# Designing a minibinder for peroxisomal biogenesis factor 11

The target is peroxisomal biogenesis factor 11 from Mucorales.

Target sequence: MYISELEGRDKSIKIIQYSFKLLLHYRLVNAKRWSGMVSQFSQTRKILRVGHCLGTLRDMQTSHSLWEWLVLFNTLGNEIGDDIYCFYKMGVVPPRLGKKAELVSIYCWFVGIWIDLHQAVLALQKIKGNDPETNEKRIMAQVSCVKLMMDGIFCTCDILEPSNSAVVQAWSGFFSGCLSGYKLWHKVSKR

Starting binder: SEIFRIILQFRRDVTRELDEFLRALREIIENGGSPSDIIEALERFGEAIQNLYQRFQEEVRRARQ

Predicted starting complex, target first:
Amino acid sequence: MYISELEGRDKSIKIIQYSFKLLLHYRLVNAKRWSGMVSQFSQTRKILRVGHCLGTLRDMQTSHSLWEWLVLFNTLGNEIGDDIYCFYKMGVVPPRLGKKAELVSIYCWFVGIWIDLHQAVLALQKIKGNDPETNEKRIMAQVSCVKLMMDGIFCTCDILEPSNSAVVQAWSGFFSGCLSGYKLWHKVSKR
Amino acid sequence: SEIFRIILQFRRDVTRELDEFLRALREIIENGGSPSDIIEALERFGEAIQNLYQRFQEEVRRARQ
């Protein structure tokens, strides 16, 4: 059930991917055998997500405010950029276009993370009360904020490439995956 | 198209391998297995994904020609 959803497969593999990266960093697995595996998992995940932009295009066919249009356009840039990059890695798209698409995708993702984090913080601040239903909503909003902070750290490492980016991205990617998986599992369980 | 068929088959194969891994992980946890058993299951899954990805790349290469 959880794994049959496209998003569930992606988040499960994300957790596994960054578990491997942590195992490699702490030398708990053979480095020669597994050093390239994180990249292969990244490409696998992109293949799982191909075509996700069609949902965004469908959303663009309804009426929205100016701000909502800008957010949708940013989301589309991220999703189309990822798809073009995926086809570049498959050999279907020229390297020049693929590399530009990757850059567009990373910056669109960065912008989207901060937009989403701002909205998540505002939503968390509006939750009042101590009944069990309200506490559940508060926990989910807190999980969303932490997950987005982990994504922000990860994406900043992609852009700035600091010297310790490998270990920082391994932990932030792992926690982001776990929190995303928990949110998806919670959502599927309540249906 | 042939490339989209290859993508969809890859997704099904990855889903099958992921289901097998999660079942193995559940059995390790339920039977009181060790962290080394979990690492071994991760390595089996990693090898399976490597093999699937290599086949996927070969099929895409053939479809492009």
């Amino acid at each position: 059930m959880y794994i049959s959803e496209l998003e569930g497969r992606d988040k499960s593999i994300k957790i596994i991917q960054y578990s491997f990266k942590l195992l490699l960093h702490y030398r708990l697995v053979n480095a020669k055998r597994w050093s390239g595996m994180v990249s292969q998992f990244s490409q696998t995940r992109k293949i799982l997500r191909v075509g996700h932009c069609l949902g965004t295009l469908r959303d663009m066919q309804t009426s929205h405010s100016l701000w909502e249009w800008l957010v949708l356009f940013n989301t589309l840039g991220n999703e189309i950029g990822d798809d073009i990059y995926c086809f570049y890695k498959m050999g279907v798209v020229p390297p020049r276009l693929g590399k530009k698409a990757e850059l567009v995708s990373i910056y669109c993702w960065f912008v989207g993370i901060w937009i989403d984090l701002h909205q998540a913080v505002l939503a968390l601040q509006k939750i009042k009360g101590n009944d069990p239903e309200t506490n559940e909503k508060r926990i989910m909003a807190q999980v969303s904020c932490v997950k987005l902070m982990m994504d922000g750290i990860f994406c900043t490492c992609d852009i700035l490439e600091p010297s310790n980016s490998a270990v920082v991205q391994a932990w932030s990617g792992f926690f982001s995956g776990c929190l995303s998986g928990y949110k998806l599992w919670h959502k599927v369980s309540k249906r | 198209s042939e490339i989209f068929r290859i993508i969809l088959q890859f997704r099904r194969d990855v889903t099958r391998e992921l289901d097998e891994f999660l079942r193995a992980l559940r059995e390790i946890i339920e039977n009181g297995g060790s962290p080394s058993d979990i690492i071994e299951a991760l390595e089996r899954f990693g090898e399976a994904i490597q093999n699937l990805y290599q086949r996927f790349q070969e099929e895409v290469r053939r479809a492009r020609q």

All structures and binding outcomes here are computed predictions, with no measured affinities behind them.

## Variant 1: V14R, R64S

Q: The starting binder is our parent, the design to beat. What happens with V14R in its first helix and R64S in its second?

A: By the model, the variant is far less likely to bind, so the parent stays. Binder V14 rests against target T44, while R64 hydrogen-bonds to the backbone of target G91. The variant has no reliable pose to inspect, but a long, charged arginine may fit poorly in valine's place.

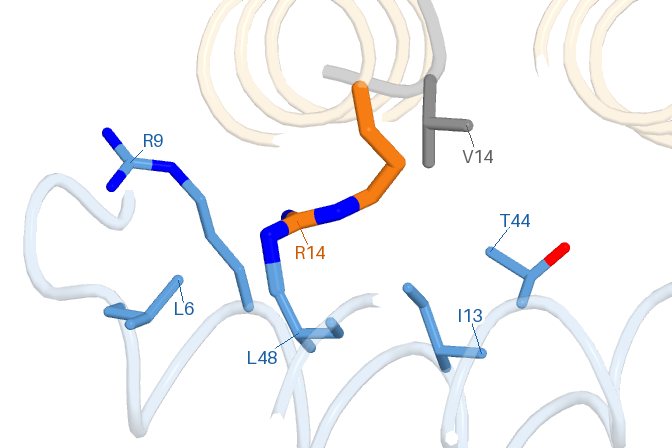
V14R, with the old side chain gray, the new one orange, and target L6, R9, I13, T44 and L48 blue. Here and below, any dashes link polar atoms that lie close in one sampled model; the text follows the consensus of the predictions, so the two can differ.

## Variant 2: F10H, L42M, R64Q

Q: How does the binder fare with F10H in helix 1, plus L42M and R64Q in helix 2?

A: It is less likely to bind, by the model, and the changes are dropped. H10 keeps target I47 but loses T44, and M42 keeps target F20 but loses I16. Q64 retains the backbone hydrogen bond to target G91. Thinner hydrophobic packing is a plausible cause, though no change is tested alone.

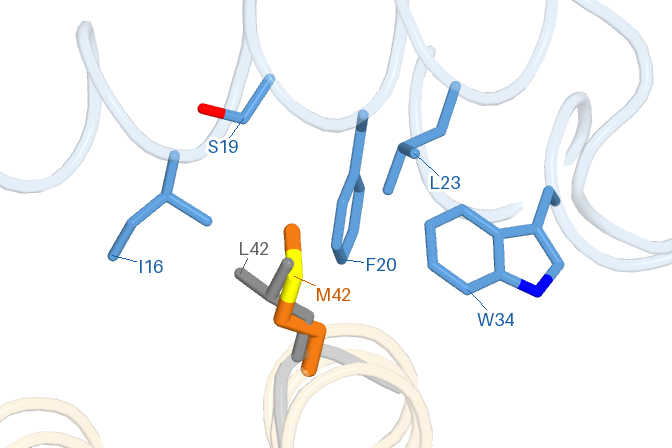
L42M beside target I16, S19, F20, L23 and W34.

## Variant 3: F4Y, F10T, F45D

Q: What if three binder phenylalanines become more polar, through F4Y, F10T and F45D?

A: Predicted binding becomes far less likely, and the parent stands. In the parent, F4 only grazes target F87, but F10 covers target T44 and I47, and F45 meets target I16 and F41. The variant cannot be placed with confidence. Burying aspartate's charge against nonpolar side chains is probably costly.

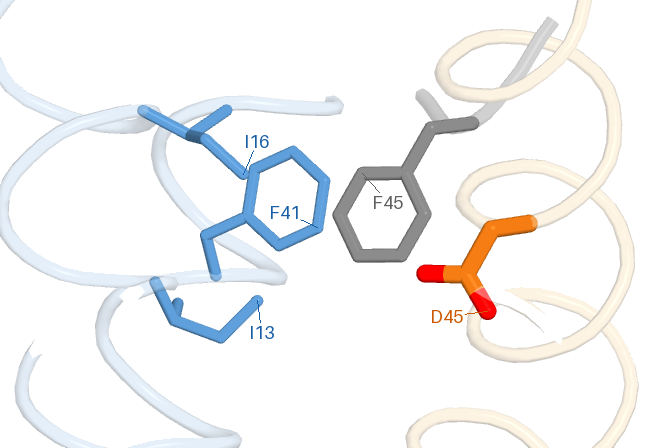
F45D with target I13, I16 and F41.

## Variant 4: E43M, F56I

Q: What do E43M and F56I, both in helix 2, do together?

A: They leave the design far less likely to bind in the model, and neither is kept. M43 still touches target W34 but lacks glutamate's hydrogen bond to it. I56 holds target I47 without reaching M90, and binder I7 loses target M90 too. The missing polar bond, the missing ring or both could matter.

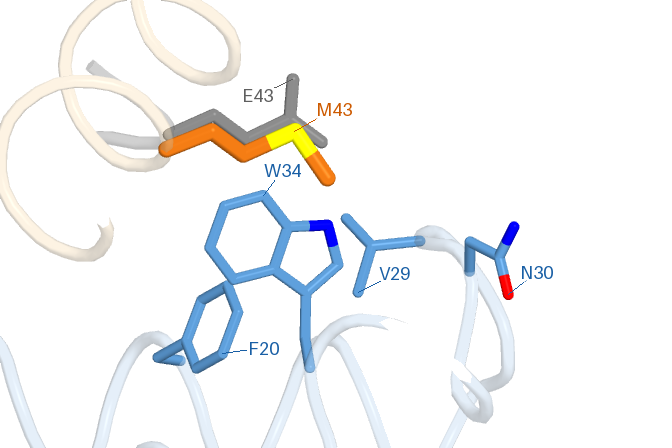
E43M near target F20, V29, N30 and W34.

## Variant 5: L42F, Q57L

Q: Staying on helix 2, where do L42F and Q57L lead?

A: The model finds binding about as likely as before, so the parent remains. F42 keeps target I16 and trades F20 for S19 and L23, while binder I39 loses target L23. Position 57 only skims the target with either side chain. This hydrophobic patch seems to have room for a ring at 42.

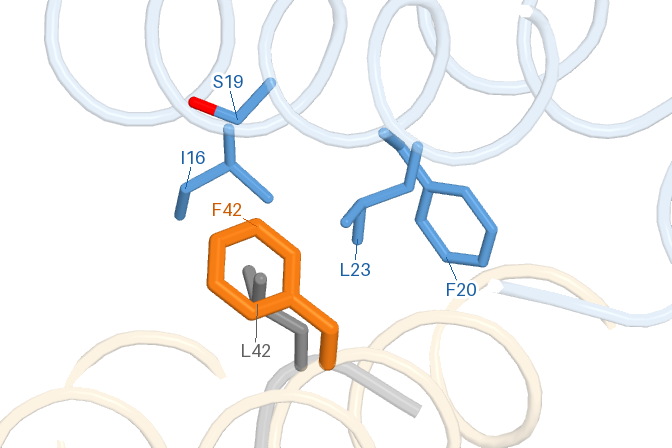
L42F among target I16, S19, F20 and L23.

## Variant 6: F45Y, E47Q

Q: F45Y adds a hydroxyl to helix 2, and E47Q removes a charge. What follows?

A: The variant is far less likely to bind, by the model, and is set aside. With no dependable pose, we must reason from the parent. A hydroxyl at 45 may find no partner beside target I16 and F41, and glutamine cannot reproduce E47's salt bridge to target R33.

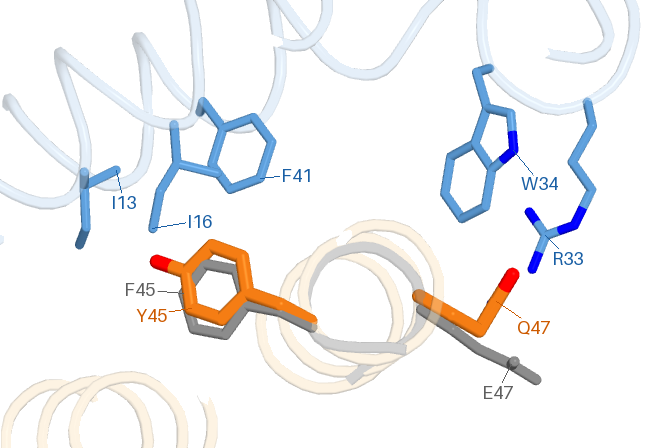
F45Y and E47Q laid onto the parent's pose, with target I13, I16, R33, W34 and F41.

## Variant 7: L18A, G46R, Q57L

Q: Suppose L18A in helix 1 joins G46R and Q57L in helix 2. What would you expect?

A: The model rates binding far less likely, and the parent is retained. No trustworthy complex emerges. Alanine would give up much of L18's packing on target I3, R9 and S12. G46 lies close to target F20, W34, M37 and F41, where arginine probably brings unwelcome bulk and charge.

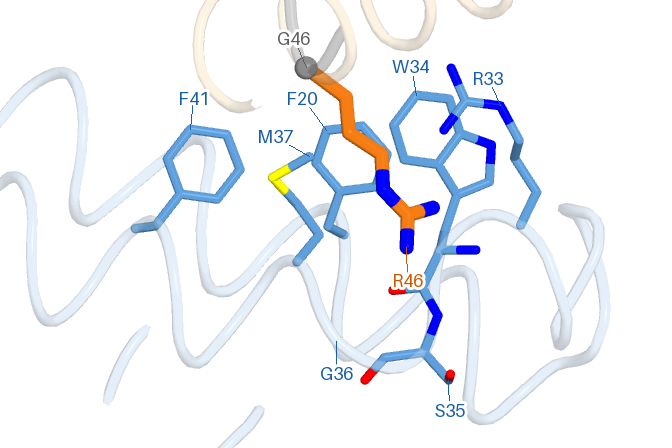
G46R laid onto the parent's pose, with target residues including F20, W34, M37 and F41.

## Variant 8: F10Y, R11K, D19E

Q: How does helix 1 take F10Y, R11K and D19E?

A: This design is about as likely to bind as the parent, by the model, and does not replace it. Y10 preserves the packing on target T44 and I47 and adds a hydrogen bond to T44. Where R11 bonds to the backbone of target I47, L48 and V50, K11 reaches only L48. Position 19 stays marginal. Gains and losses may cancel.

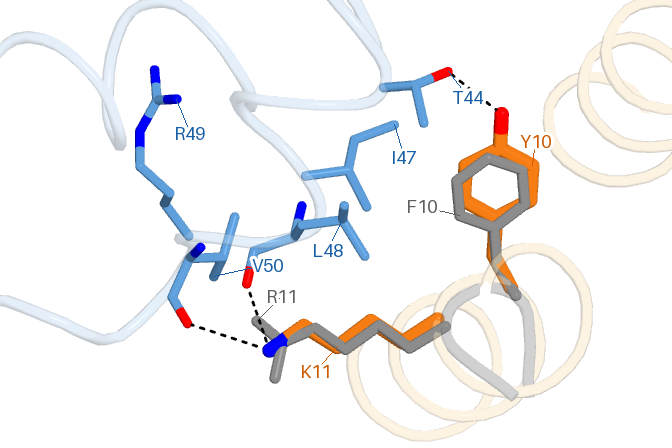
R11K and F10Y with target T44, I47, L48, R49 and V50.

## Variant 9: F10L, F56L

Q: What comes of swapping a phenylalanine for leucine on each helix, with F10L and F56L?

A: Binding is far less likely, according to the model, so both are discarded. The parent's rings both meet target I47, with F10 also on target T44 and F56 on target M90. The variant's placement is uncertain, but leucine may be too small or differently shaped to cover this surface.

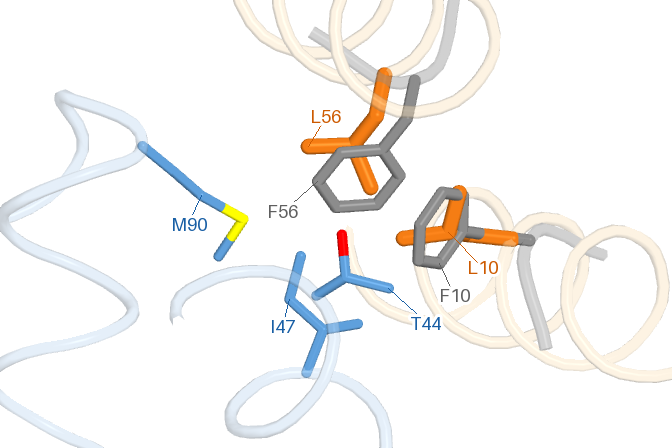
F56L and F10L beside target T44, I47 and M90.

## Variant 10: L18I, V60G

Q: And L18I in helix 1, paired with V60G near the end of helix 2?

A: The pair makes predicted binding far less likely, and we keep the parent. No convincing pose is found. Isoleucine branches nearer the backbone, which may spoil L18's fit against target I3, R9 and S12. Glycine removes the side chain that touches target M90 and tends to loosen helices.

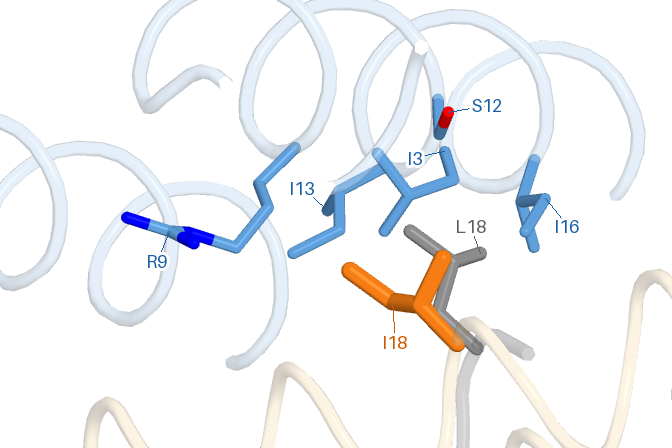
L18I with target I3, R9, S12, I13 and I16.

## Variant 11: G46F, R64L

Q: G46F and R64L both make helix 2 more hydrophobic. Which way does that go?

A: By the model, the design is far less likely to bind, and it is not adopted. F46 presses on target I16, F20, W34, M37 and F41, a patch glycine hardly reaches. L64 keeps target V92 but loses the backbone bond to target G91. The added packing does not explain the drop; crowding at 46 or the lost bond might.

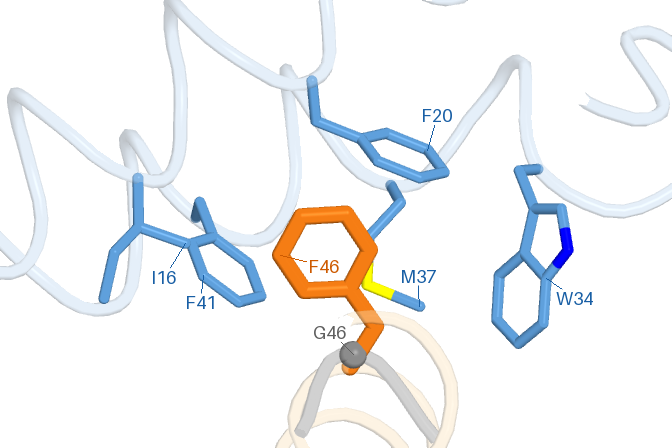
G46F among target I16, F20, W34, M37 and F41.

## Variant 12: F10L, E47Y

Q: What happens when F10L comes with E47Y?

A: The model judges this variant far less likely to bind, leaving the parent in place. It yields no reliable pose. The changes remove both the ring that lies on target T44 and I47 and the charge that pairs with target R33, so either could be responsible.

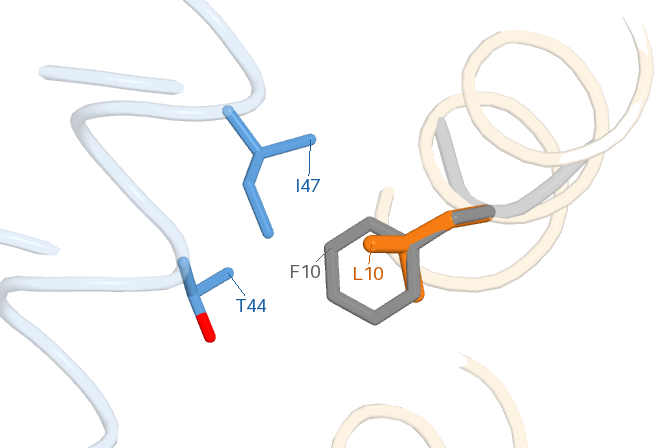
F10L laid onto the parent's pose, with target T44 and I47.

## Variant 13: L18A, E47T

Q: How about shortening a side chain on each helix, with L18A and E47T?

A: Binding is far less likely in the prediction, and neither carries forward. Again the bound arrangement is unresolved. Alanine probably leaves a gap beside target R9 and S12, and threonine cannot form the salt bridge to target R33.

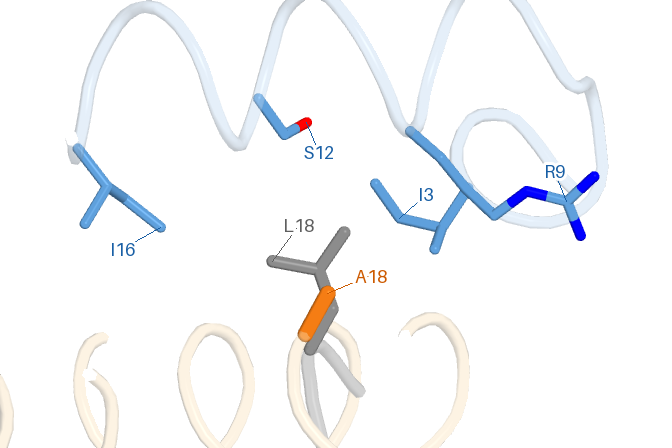
L18A near target I3, R9, S12 and I16.

## Variant 14: R12E, T15G, F56H

Q: What do you expect from R12E and T15G in helix 1, with F56H in helix 2?

A: The variant is more likely to bind, by the model, and becomes the parent with all three changes. Position 12 has no lasting target contact before or after. G15 gives up threonine's hydrogen bond to target R9, and H56 keeps target I47 but loses M90. Meanwhile binder Q57 gains a hydrogen bond to the backbone of target K89.

That bond may help, but the changed residues' own contacts do not explain the improvement. Since I56 also lost target M90, histidine's flat ring may matter more than that contact.

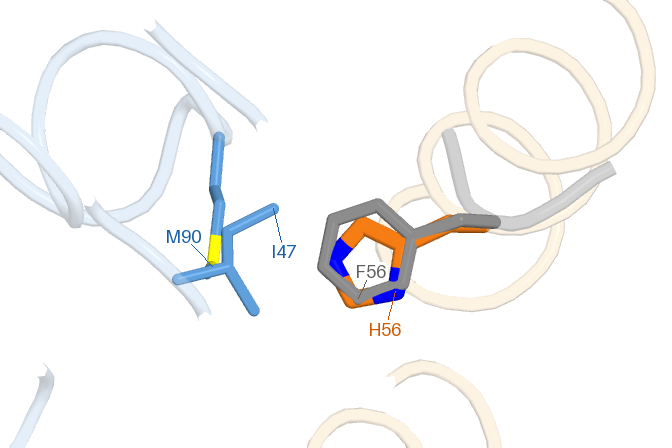
F56H beside target I47 and M90.

## Variant 15: I39L, R64Q

Q: On this new parent, what do I39L and R64Q do at opposite ends of helix 2?

A: The model makes the design more likely to bind, and both are kept. L39 rests on target L23 as isoleucine did, and Q64 preserves the backbone bond to target G91 and the packing on V92. Elsewhere, binder I3 now meets target V92, binder L42 target W34, and binder E43 target R33. A subtly better overall fit is plausible. R64Q also appeared in the unsuccessful variant 2, and neither change can take sole credit.

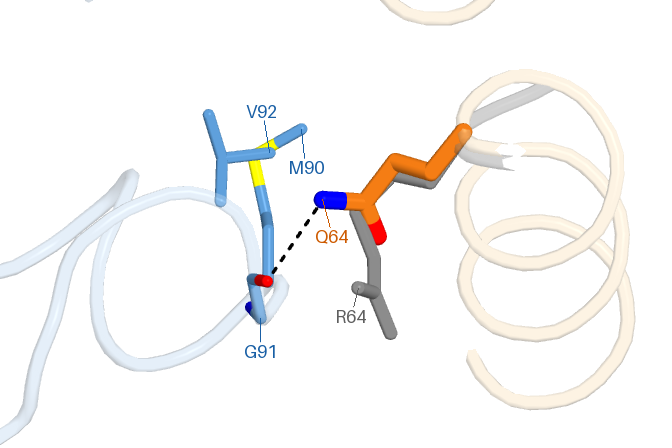
R64Q with target M90, G91 and V92.

## The resulting design

Variant 15 is the best overall, predicted more likely to bind than the start, with a confidently modelled interface. It carries R12E, T15G, I39L, F56H and R64Q.

Final sequence: SEIFRIILQFREDVGRELDEFLRALREIIENGGSPSDILEALERFGEAIQNLYQRHQEEVRRAQQ

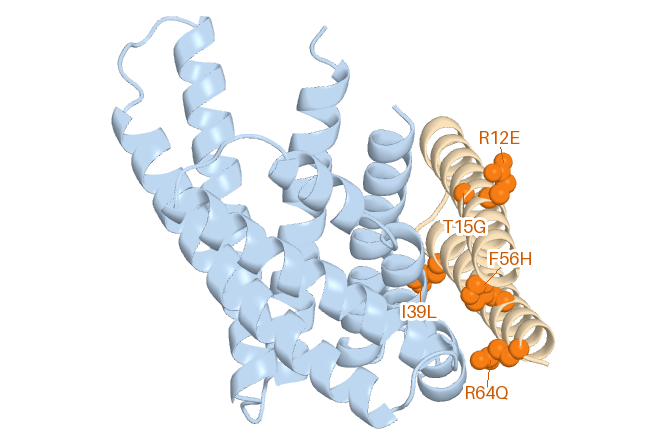
The final complex, with the target pale blue, the binder pale orange and side chains that differ from the start as orange spheres.

## What this target wants

Changes always came in groups, so these preferences are inferences. The predictions favor a hydrophobic face of particular shapes: phenylalanine or tyrosine at binder position 10 for target T44 and I47, compact V14 beside it, L18 against target R9 and S12, and F45 on target I16 and F41. They also favor leucine at 39, leucine or phenylalanine at 42, a flat ring at 56 on target I47, V60 on target M90, and glycine left at 46.

Around that face, they favor polar partners: glutamates at binder 43 and 47 for target R33, and hydrogen-bond donors at 11, 57 and 64 for the target's backbone.

They disfavor designs that put charge at 14 or 45, a hydroxyl at 45 or bulk at 46, as well as those that replace L18, neutralize the two glutamates, or exchange the rings at 10 and 56 for branched aliphatic side chains.